# Side-chain replacements in a minibinder against Bsr4717

The target is the Bsr4717 protein from Bacteroidales.

Target sequence: MTRDSKFINNESEHQYEFHVEGYVAKIEYLKSANGEIYLTHTGVPAELGGKGIGSQLVEKVLNDIEQQGLHVIPRCPFVSDYIQKHPEWERIVLKNS

Starting binder sequence: SPYEDFDRAELRRFIRSVFDALEELLDKLRAGEDPAEVLRDAERQIEDGALAIAVLNPALGREFRAEAYRSFREKDRERLKRLRREVMGRV

This is the structural model for those sequences.
């Protein structure tokens, strides 16, 4: 099932993408001059609904931001809700966001 | 405003994302899903969207804010769609 999955940072389109079963789940972002990452919208195709794909995508995105040494500003409800349920990720959230 | 340092293309992308989020939240509200949480999240999105729009057009930012709140108050999906078209055509 996940053998055909791929996670990428599509910098030209300003979005992270998770390609699964021929569909694309995405998290759109703005990157500030200081390198802070505003996560602005999460889109999961209905065909992937109910499979935990959105949560997997958020986790992969937060891991990537942390590996870059950057901070995140969650502006979409999906990411905000995920961090609320997984508060360990507060370690990379920018405080005055 | 945290949005003053972004250029027009960046702000347009963010504003589009605000509408995507608001449409999803309004659909949840109309379905009766977690109304208190949905309304809290909608308020955050509306206020952030209004600030971003105001960088490009202050009067439009005020119009967006009022019309977006009205859309949620009345659960009016068509008003939100019309607002999206109007705002995206003017930013």
């Amino acid at each position: 099932m996940t053998r055909d999955s791929k996670f990428i940072n599509n910098e030209s389109e300003h979005q992270y993408e998770f390609h699964v079963e021929g569909y694309v789940a995405k998290i759109e972002y703005l990157k500030s001059a200081n390198g802070e990452i505003y996560l602005t919208h999460t889109g999961v195709p209905a065909e992937l609904g109910g499979k935990g794909i959105g949560s997997q995508l958020v986790e992969k995105v937060l891991n990537d931001i942390e590996q870059q040494g950057l901070h995140v500003i969650p502006r979409c409800p999906f990411v905000s809700d995920y961090i609320q349920k997984h508060p360990e990720w507060e370690r990379i959230v920018l405080k005055n966001s | 405003s945290p949005y003053e340092d972004f250029d027009r293309a960046e702000l347009r992308r963010f504003i589009r994302s605000v509408f995507d989020a608001l449409e999803e939240l309004l659909d949840k509200l109309r379905a009766g899903e977690d109304p208190a949480e949905v309304l809290r999240d909608a308020e955050r999105q509306i206020e952030d969207g209004a600030l971003a729009i105001a960088v490009l057009n202050p009067a439009l930012g005020r119009e967006f804010r009022a019309e977006a709140y009205r859309s949620f108050r009345e659960k009016d999906r068509e008003r939100l769609k019309r607002l999206r078209r109007e705002v995206m055509g003017r930013v």

All structures and changes in binding described here are predicted, not measured.

## Lysine in place of Glu37

With lysine at position 37, in the binder's second helix, predicted affinity rises sharply. The original glutamate lies close to the target's Asp81, setting negative charge against negative charge, whereas lysine forms a salt bridge with it. Turning repulsion into attraction probably explains the gain, though the binder's Tyr3 also comes to rest against target Tyr38. This variant becomes the working design.

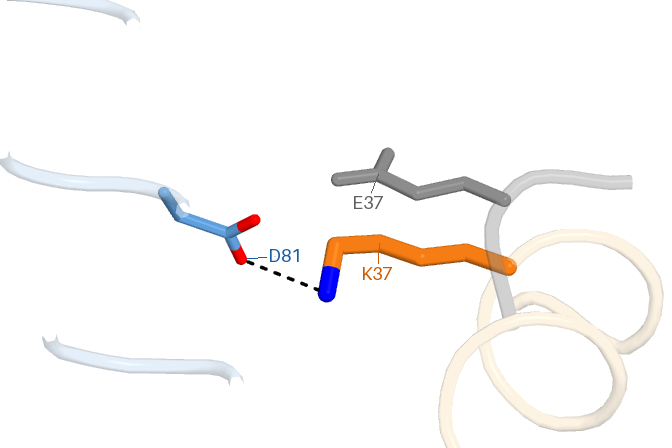
Lysine in place of Glu37 beside target Asp81, with the old side chain gray, the new one orange and target residues blue. The close-ups each come from a single predicted structure, whose polar contacts are dashed; some don't hold up in repeat predictions, and the text doesn't count them.

## Glutamine in place of Asp5

This replacement in the binder's opening loop greatly reduces predicted binding. Asp5 has no lasting partner, while glutamine meets target Ser32 and hydrogen-bonds to the backbone of target Ala33. Losses elsewhere may outweigh this: binder Tyr3 lets go of target Tyr38 and Arg75, and binder Glu24 loses its hydrogen bond to target His41.

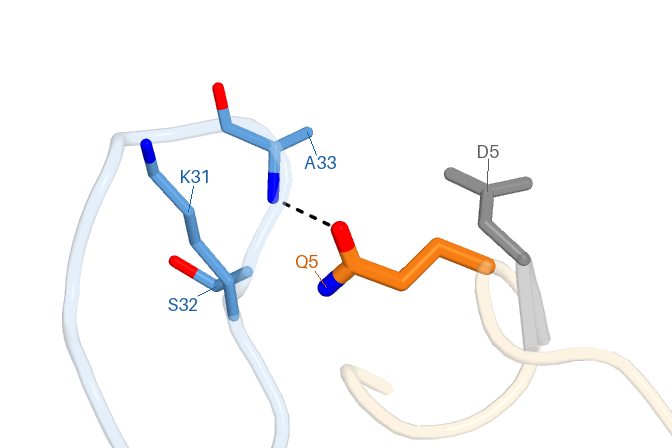
Glutamine in place of Asp5 near target Lys31, Ser32 and Ala33, with the old binder laid onto the new pose.

## Tryptophan in place of Phe14, leucine in place of Asp48

This variant is a far poorer predicted binder. In the working design, Phe14 of the first helix lies against target Leu30 and Thr40, and Asp48 of the second forms a salt bridge with target Arg75. The variant cannot be placed reliably on the target. The larger ring may not fit, and leucine cannot pair with a charge, but the two effects are inseparable here.

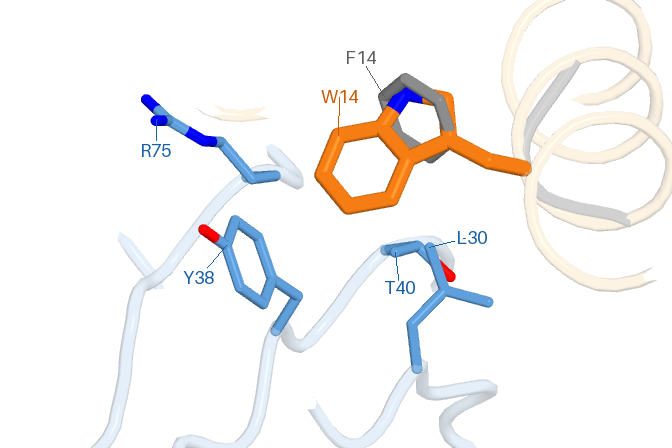
Tryptophan in place of Phe14, overlaid on the earlier pose, with target Leu30, Tyr38, Thr40 and Arg75.

## Asparagine in place of Gln45

Predicted affinity falls steeply with this second-helix replacement. Gln45 hydrogen-bonds to the backbone of target Arg75. Asparagine carries the same amide on a shorter arm and only grazes target Pro77, which suggests that reach matters. The binder's Asp20 and Glu24 also lose contacts with target His41.

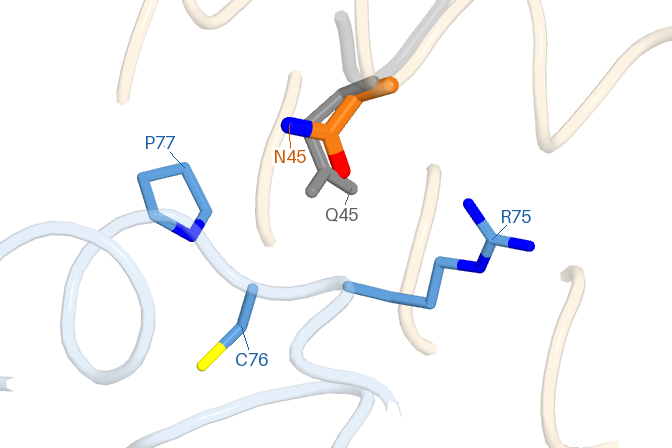
Asparagine in place of Gln45, with target Arg75, Cys76 and Pro77.

## Histidine in place of Lys37, valine in place of Asp41

Together these replacements reduce predicted binding substantially. Valine keeps Asp41's contact with target Pro77 and removes a negative charge near target Asp81, but histidine offers Asp81 only a hydrogen bond where lysine makes a salt bridge. The lost charge pairing is a plausible cause, although neither replacement is tested alone.

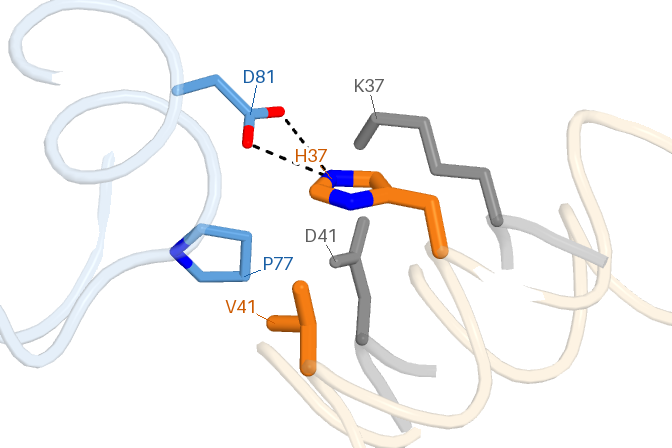
Histidine in place of Lys37 and valine in place of Asp41, with target Pro77 and Asp81.

## Glutamate in place of Arg16, methionine in place of Ala21

These first-helix replacements give a much poorer predicted binder. Arg16 has no steady hold on the target, and Ala21 merely brushes target His41. With no trustworthy pose for the variant, the contacts do not explain the loss.

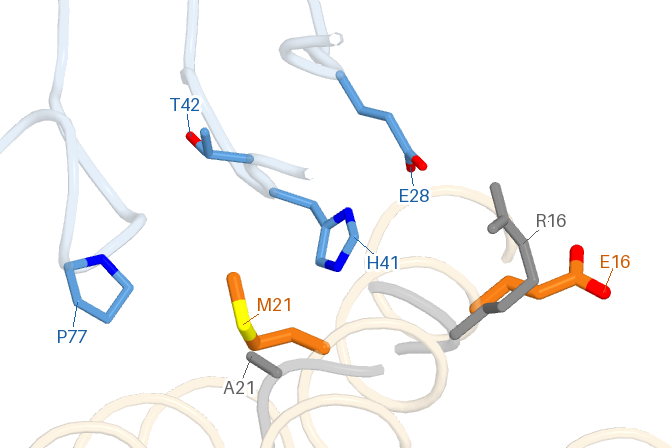
Glutamate in place of Arg16 and methionine in place of Ala21, with target Glu28, His41, Thr42 and Pro77.

## Leucine in place of Phe6, aspartate in place of Arg13

Predicted binding is heavily reduced. In the binder's opening loop, Phe6 nestles against target Leu30, Ser32 and Tyr38, while Arg13 in the first helix leans on target His14. The variant's position on the target is uncertain, so the missing aromatic surface, the reversed charge or both may be responsible.

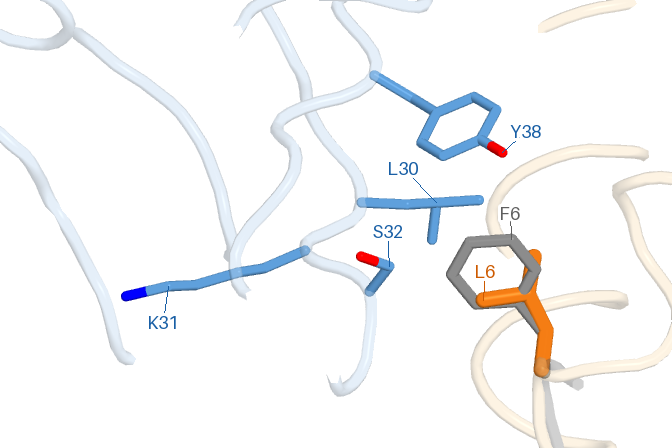
Leucine in place of Phe6, overlaid on the earlier pose, with target Leu30, Lys31, Ser32 and Tyr38.

## Glutamine in place of Asp48

This single replacement brings a large fall in predicted affinity. A neutral amide cannot reproduce the aspartate's salt bridge to target Arg75, and no dependable pose emerges. Since nothing else is changed, the result suggests that this charge pair helps anchor the second helix.

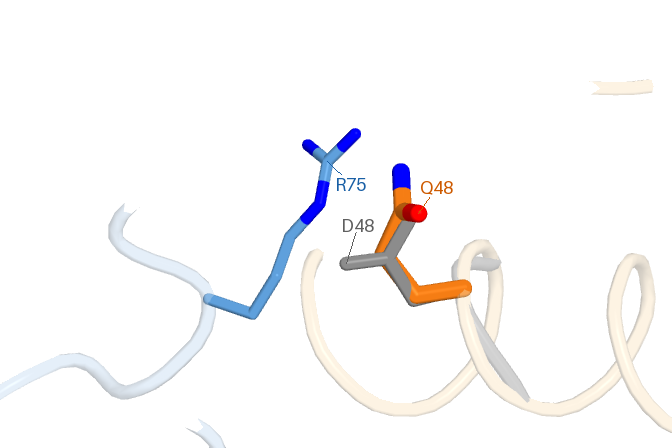
Glutamine in place of Asp48, overlaid on the earlier pose, with target Arg75.

## Serine in place of Ala21

Predicted binding is greatly improved. Where alanine skims only target His41, serine lightly touches target Thr40, His41 and Pro77. Nearby, binder Ser17 gains packing against target Thr40, and binder Glu24 against target His41. Because serine's own contacts are faint, the benefit may come from closer seating of the first helix. Ser21 joins Lys37 in the working design.

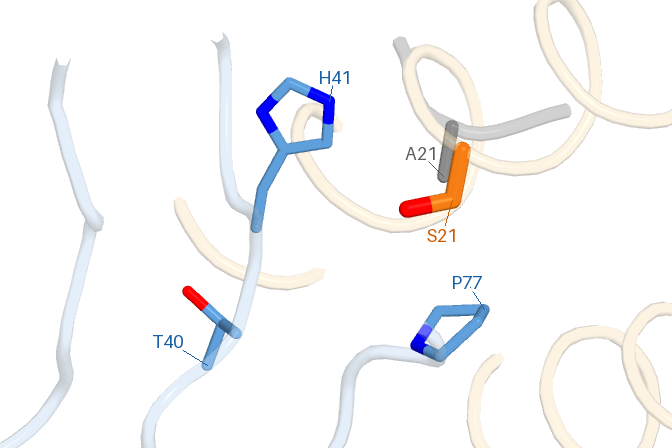
Serine in place of Ala21, with target Thr40, His41 and Pro77.

## Lysine in place of Gln45, glutamate in place of Asp48

Predicted affinity drops far below that of the working design. There, Gln45 bonds to the backbone of target Arg75 and rests on target Pro77, while Asp48 pairs with the same arginine's charge. The variant has no reliable pose. Lysine might repel the arginine, and glutamate might carry its charge too far out, but either explanation is conjecture.

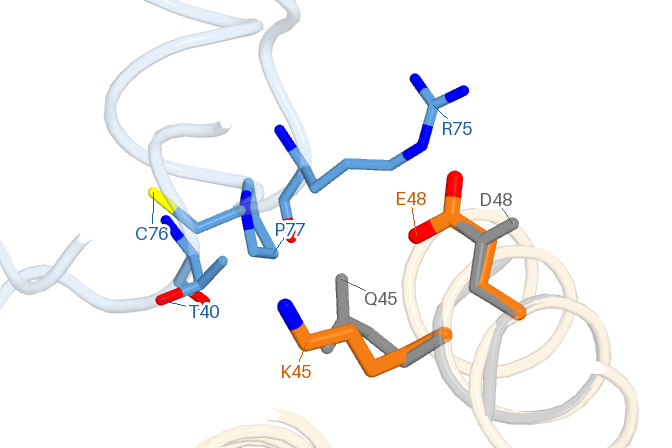
Lysine in place of Gln45 and glutamate in place of Asp48, overlaid on the earlier pose, with target Thr40, Arg75, Cys76 and Pro77.

## Aspartate in place of Glu24, glycine in place of Arg44

The pair makes a poorer predicted binder. Aspartate keeps Glu24's hydrogen bond to target His41 but lacks its packing against that residue. Neither arginine nor glycine at binder position 44 steadily contacts the target, though glycine tends to destabilize helices. Either replacement could contribute.

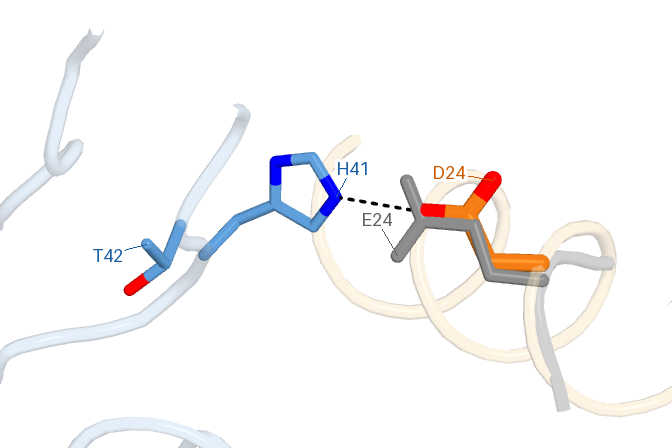
Aspartate in place of Glu24, with target His41 and Thr42.

## Phenylalanine in place of Pro2, leucine in place of Asp41

Here predicted binding is strongly reduced. The binder's Pro2 scarcely reaches target Tyr38, and its Asp41 sits against target Pro77, near the like charge of target Asp81. The variant cannot be positioned with confidence, leaving the cause open. As with valine, a hydrophobic residue at position 41 is assessed only alongside another replacement.

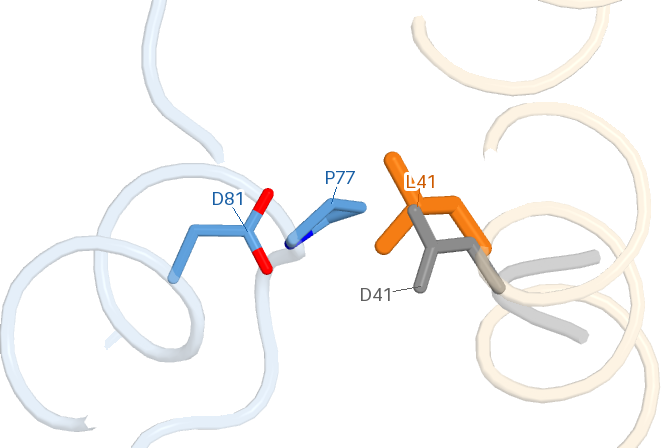
Leucine in place of Asp41, with target Pro77 and Asp81.

## Asparagine in place of Phe6, lysine in place of Arg13

Predicted affinity falls sharply. The variant gives up the ring that covers target Leu30, Ser32 and Tyr38, along with the arginine beside target His14, and finds no convincing pose. Lysine preserves the positive charge, which hints that losing Phe6 matters, but these binder positions are never varied separately.

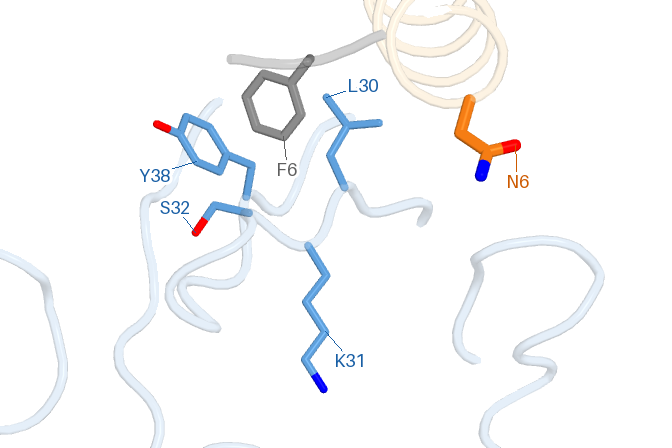
Asparagine in place of Phe6, overlaid on the earlier pose, with target Leu30, Lys31, Ser32 and Tyr38.

## Glutamine in place of Asp5, with Ser21 present

In the current working design, this replacement leaves predicted binding essentially unchanged. Glutamine again meets target Ser32, but now hydrogen-bonds to target Tyr38, and the earlier losses elsewhere do not recur. The effect of a replacement thus appears to depend on the rest of the binder, and added contacts need not help. Asp5 stays.

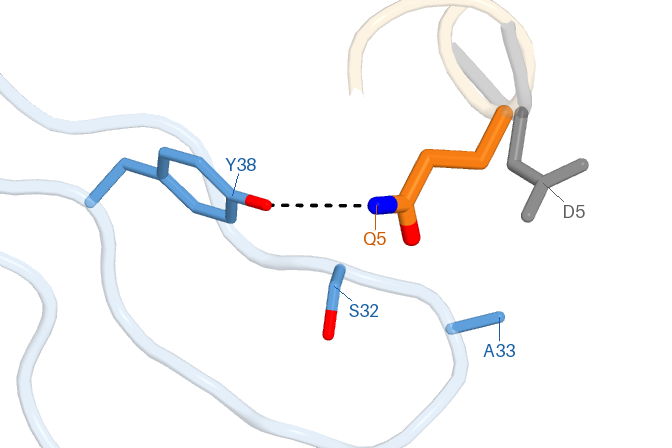
Glutamine in place of Asp5, with target Ser32, Ala33 and Tyr38.

## Asparagine in place of Ser21, aspartate in place of Asn57

This variant is a better predicted binder. Asn21 exchanges serine's glancing contacts for a hydrogen bond to the backbone of target Thr40 and packing against target Pro77. Binder Leu25 also settles onto that proline, although binder Glu24 loses its packing against target His41. Position 57, in a binder loop, has no steady target contact before or after, so Asn21 is the likelier contributor, though it is not tested alone. Both replacements enter the working design.

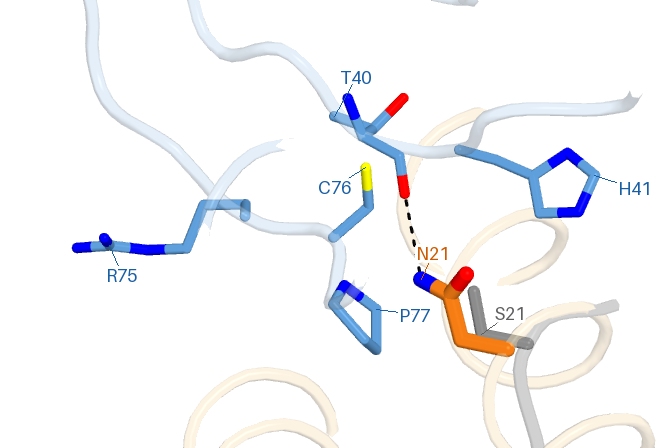
Asparagine in place of Ser21, with target Thr40, His41, Arg75, Cys76 and Pro77.

## Glutamate in place of Leu25

A large reduction in predicted binding follows this first-helix replacement. Leucine offers a nonpolar surface to target Pro77, whereas glutamate only brushes target His41, and the binder shifts. Its opening loop gains contacts with target Leu30, Lys31 and Tyr38, but its Tyr3 and Ser17 lose hydrogen bonds to target Arg75 and Thr40 respectively, and its Glu10 leaves target Leu30. Leucine probably helps hold the helix in position.

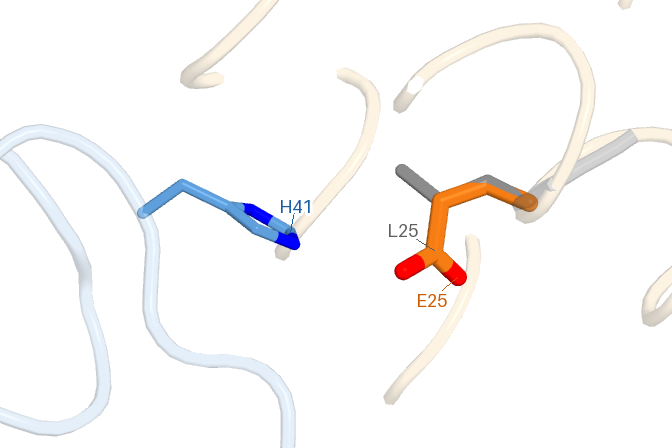
Glutamate in place of Leu25 near target His41, with the old binder laid onto the new pose.

## Threonine in place of Ser17, serine in place of Gln45

Predicted binding is about the same. Like Ser17, threonine packs against and hydrogen-bonds to target Thr40, but it trades a hydrogen bond to target Glu28 for packing against target Glu28 and His41. Ser45 loses glutamine's bond to the backbone of target Arg75. Meanwhile binder Arg16 gains a salt bridge to target Glu28, and binder Asp48 packs against Arg75. Gains and losses may cancel, and neither replacement is kept.

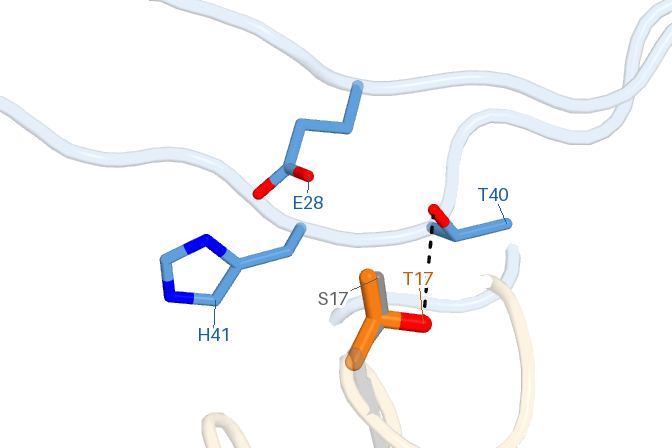
Threonine in place of Ser17, with target Glu28, Thr40 and His41.

## The final design

The best design has lysine in place of Glu37, asparagine in place of Ala21 and aspartate in place of Asn57. Its predicted binding is far better than that of the starting design, and its interface is modelled with confidence.

Final binder sequence: SPYEDFDRAELRRFIRSVFDNLEELLDKLRAGEDPAKVLRDAERQIEDGALAIAVLDPALGREFRAEAYRSFREKDRERLKRLRREVMGRV

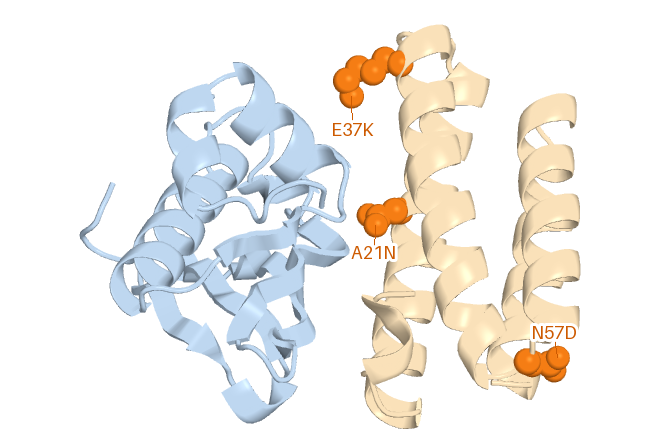
The final complex, with the target pale blue, the binder pale orange and side chains that differ from the start as orange spheres.

## What Bsr4717 wants from a binder

On the binder's second helix, the predictions favor complementary charges: lysine at 37 for target Asp81, and aspartate at 48 for target Arg75. Glutamine at 45 reaches that arginine's backbone; asparagine fares badly there, although serine is tolerated alongside Thr17.

On the first helix, they favor a hydroxyl at 17 and a compact polar residue at 21, both facing target Thr40, with glutamate at 24 for target His41 and nonpolar leucine at 25 for target Pro77. The favored design also keeps its aromatic Tyr3, Phe6 and Phe14 over the target strands bearing Leu30, Tyr38 and Thr40, and its Arg13 against target His14.

The predictions argue against glutamate at binder positions 25 and 37, and against neutralizing Asp48. They also discourage replacing Phe6 or Arg13, enlarging Phe14 and putting methionine at 21, though these cautions rest only on paired replacements.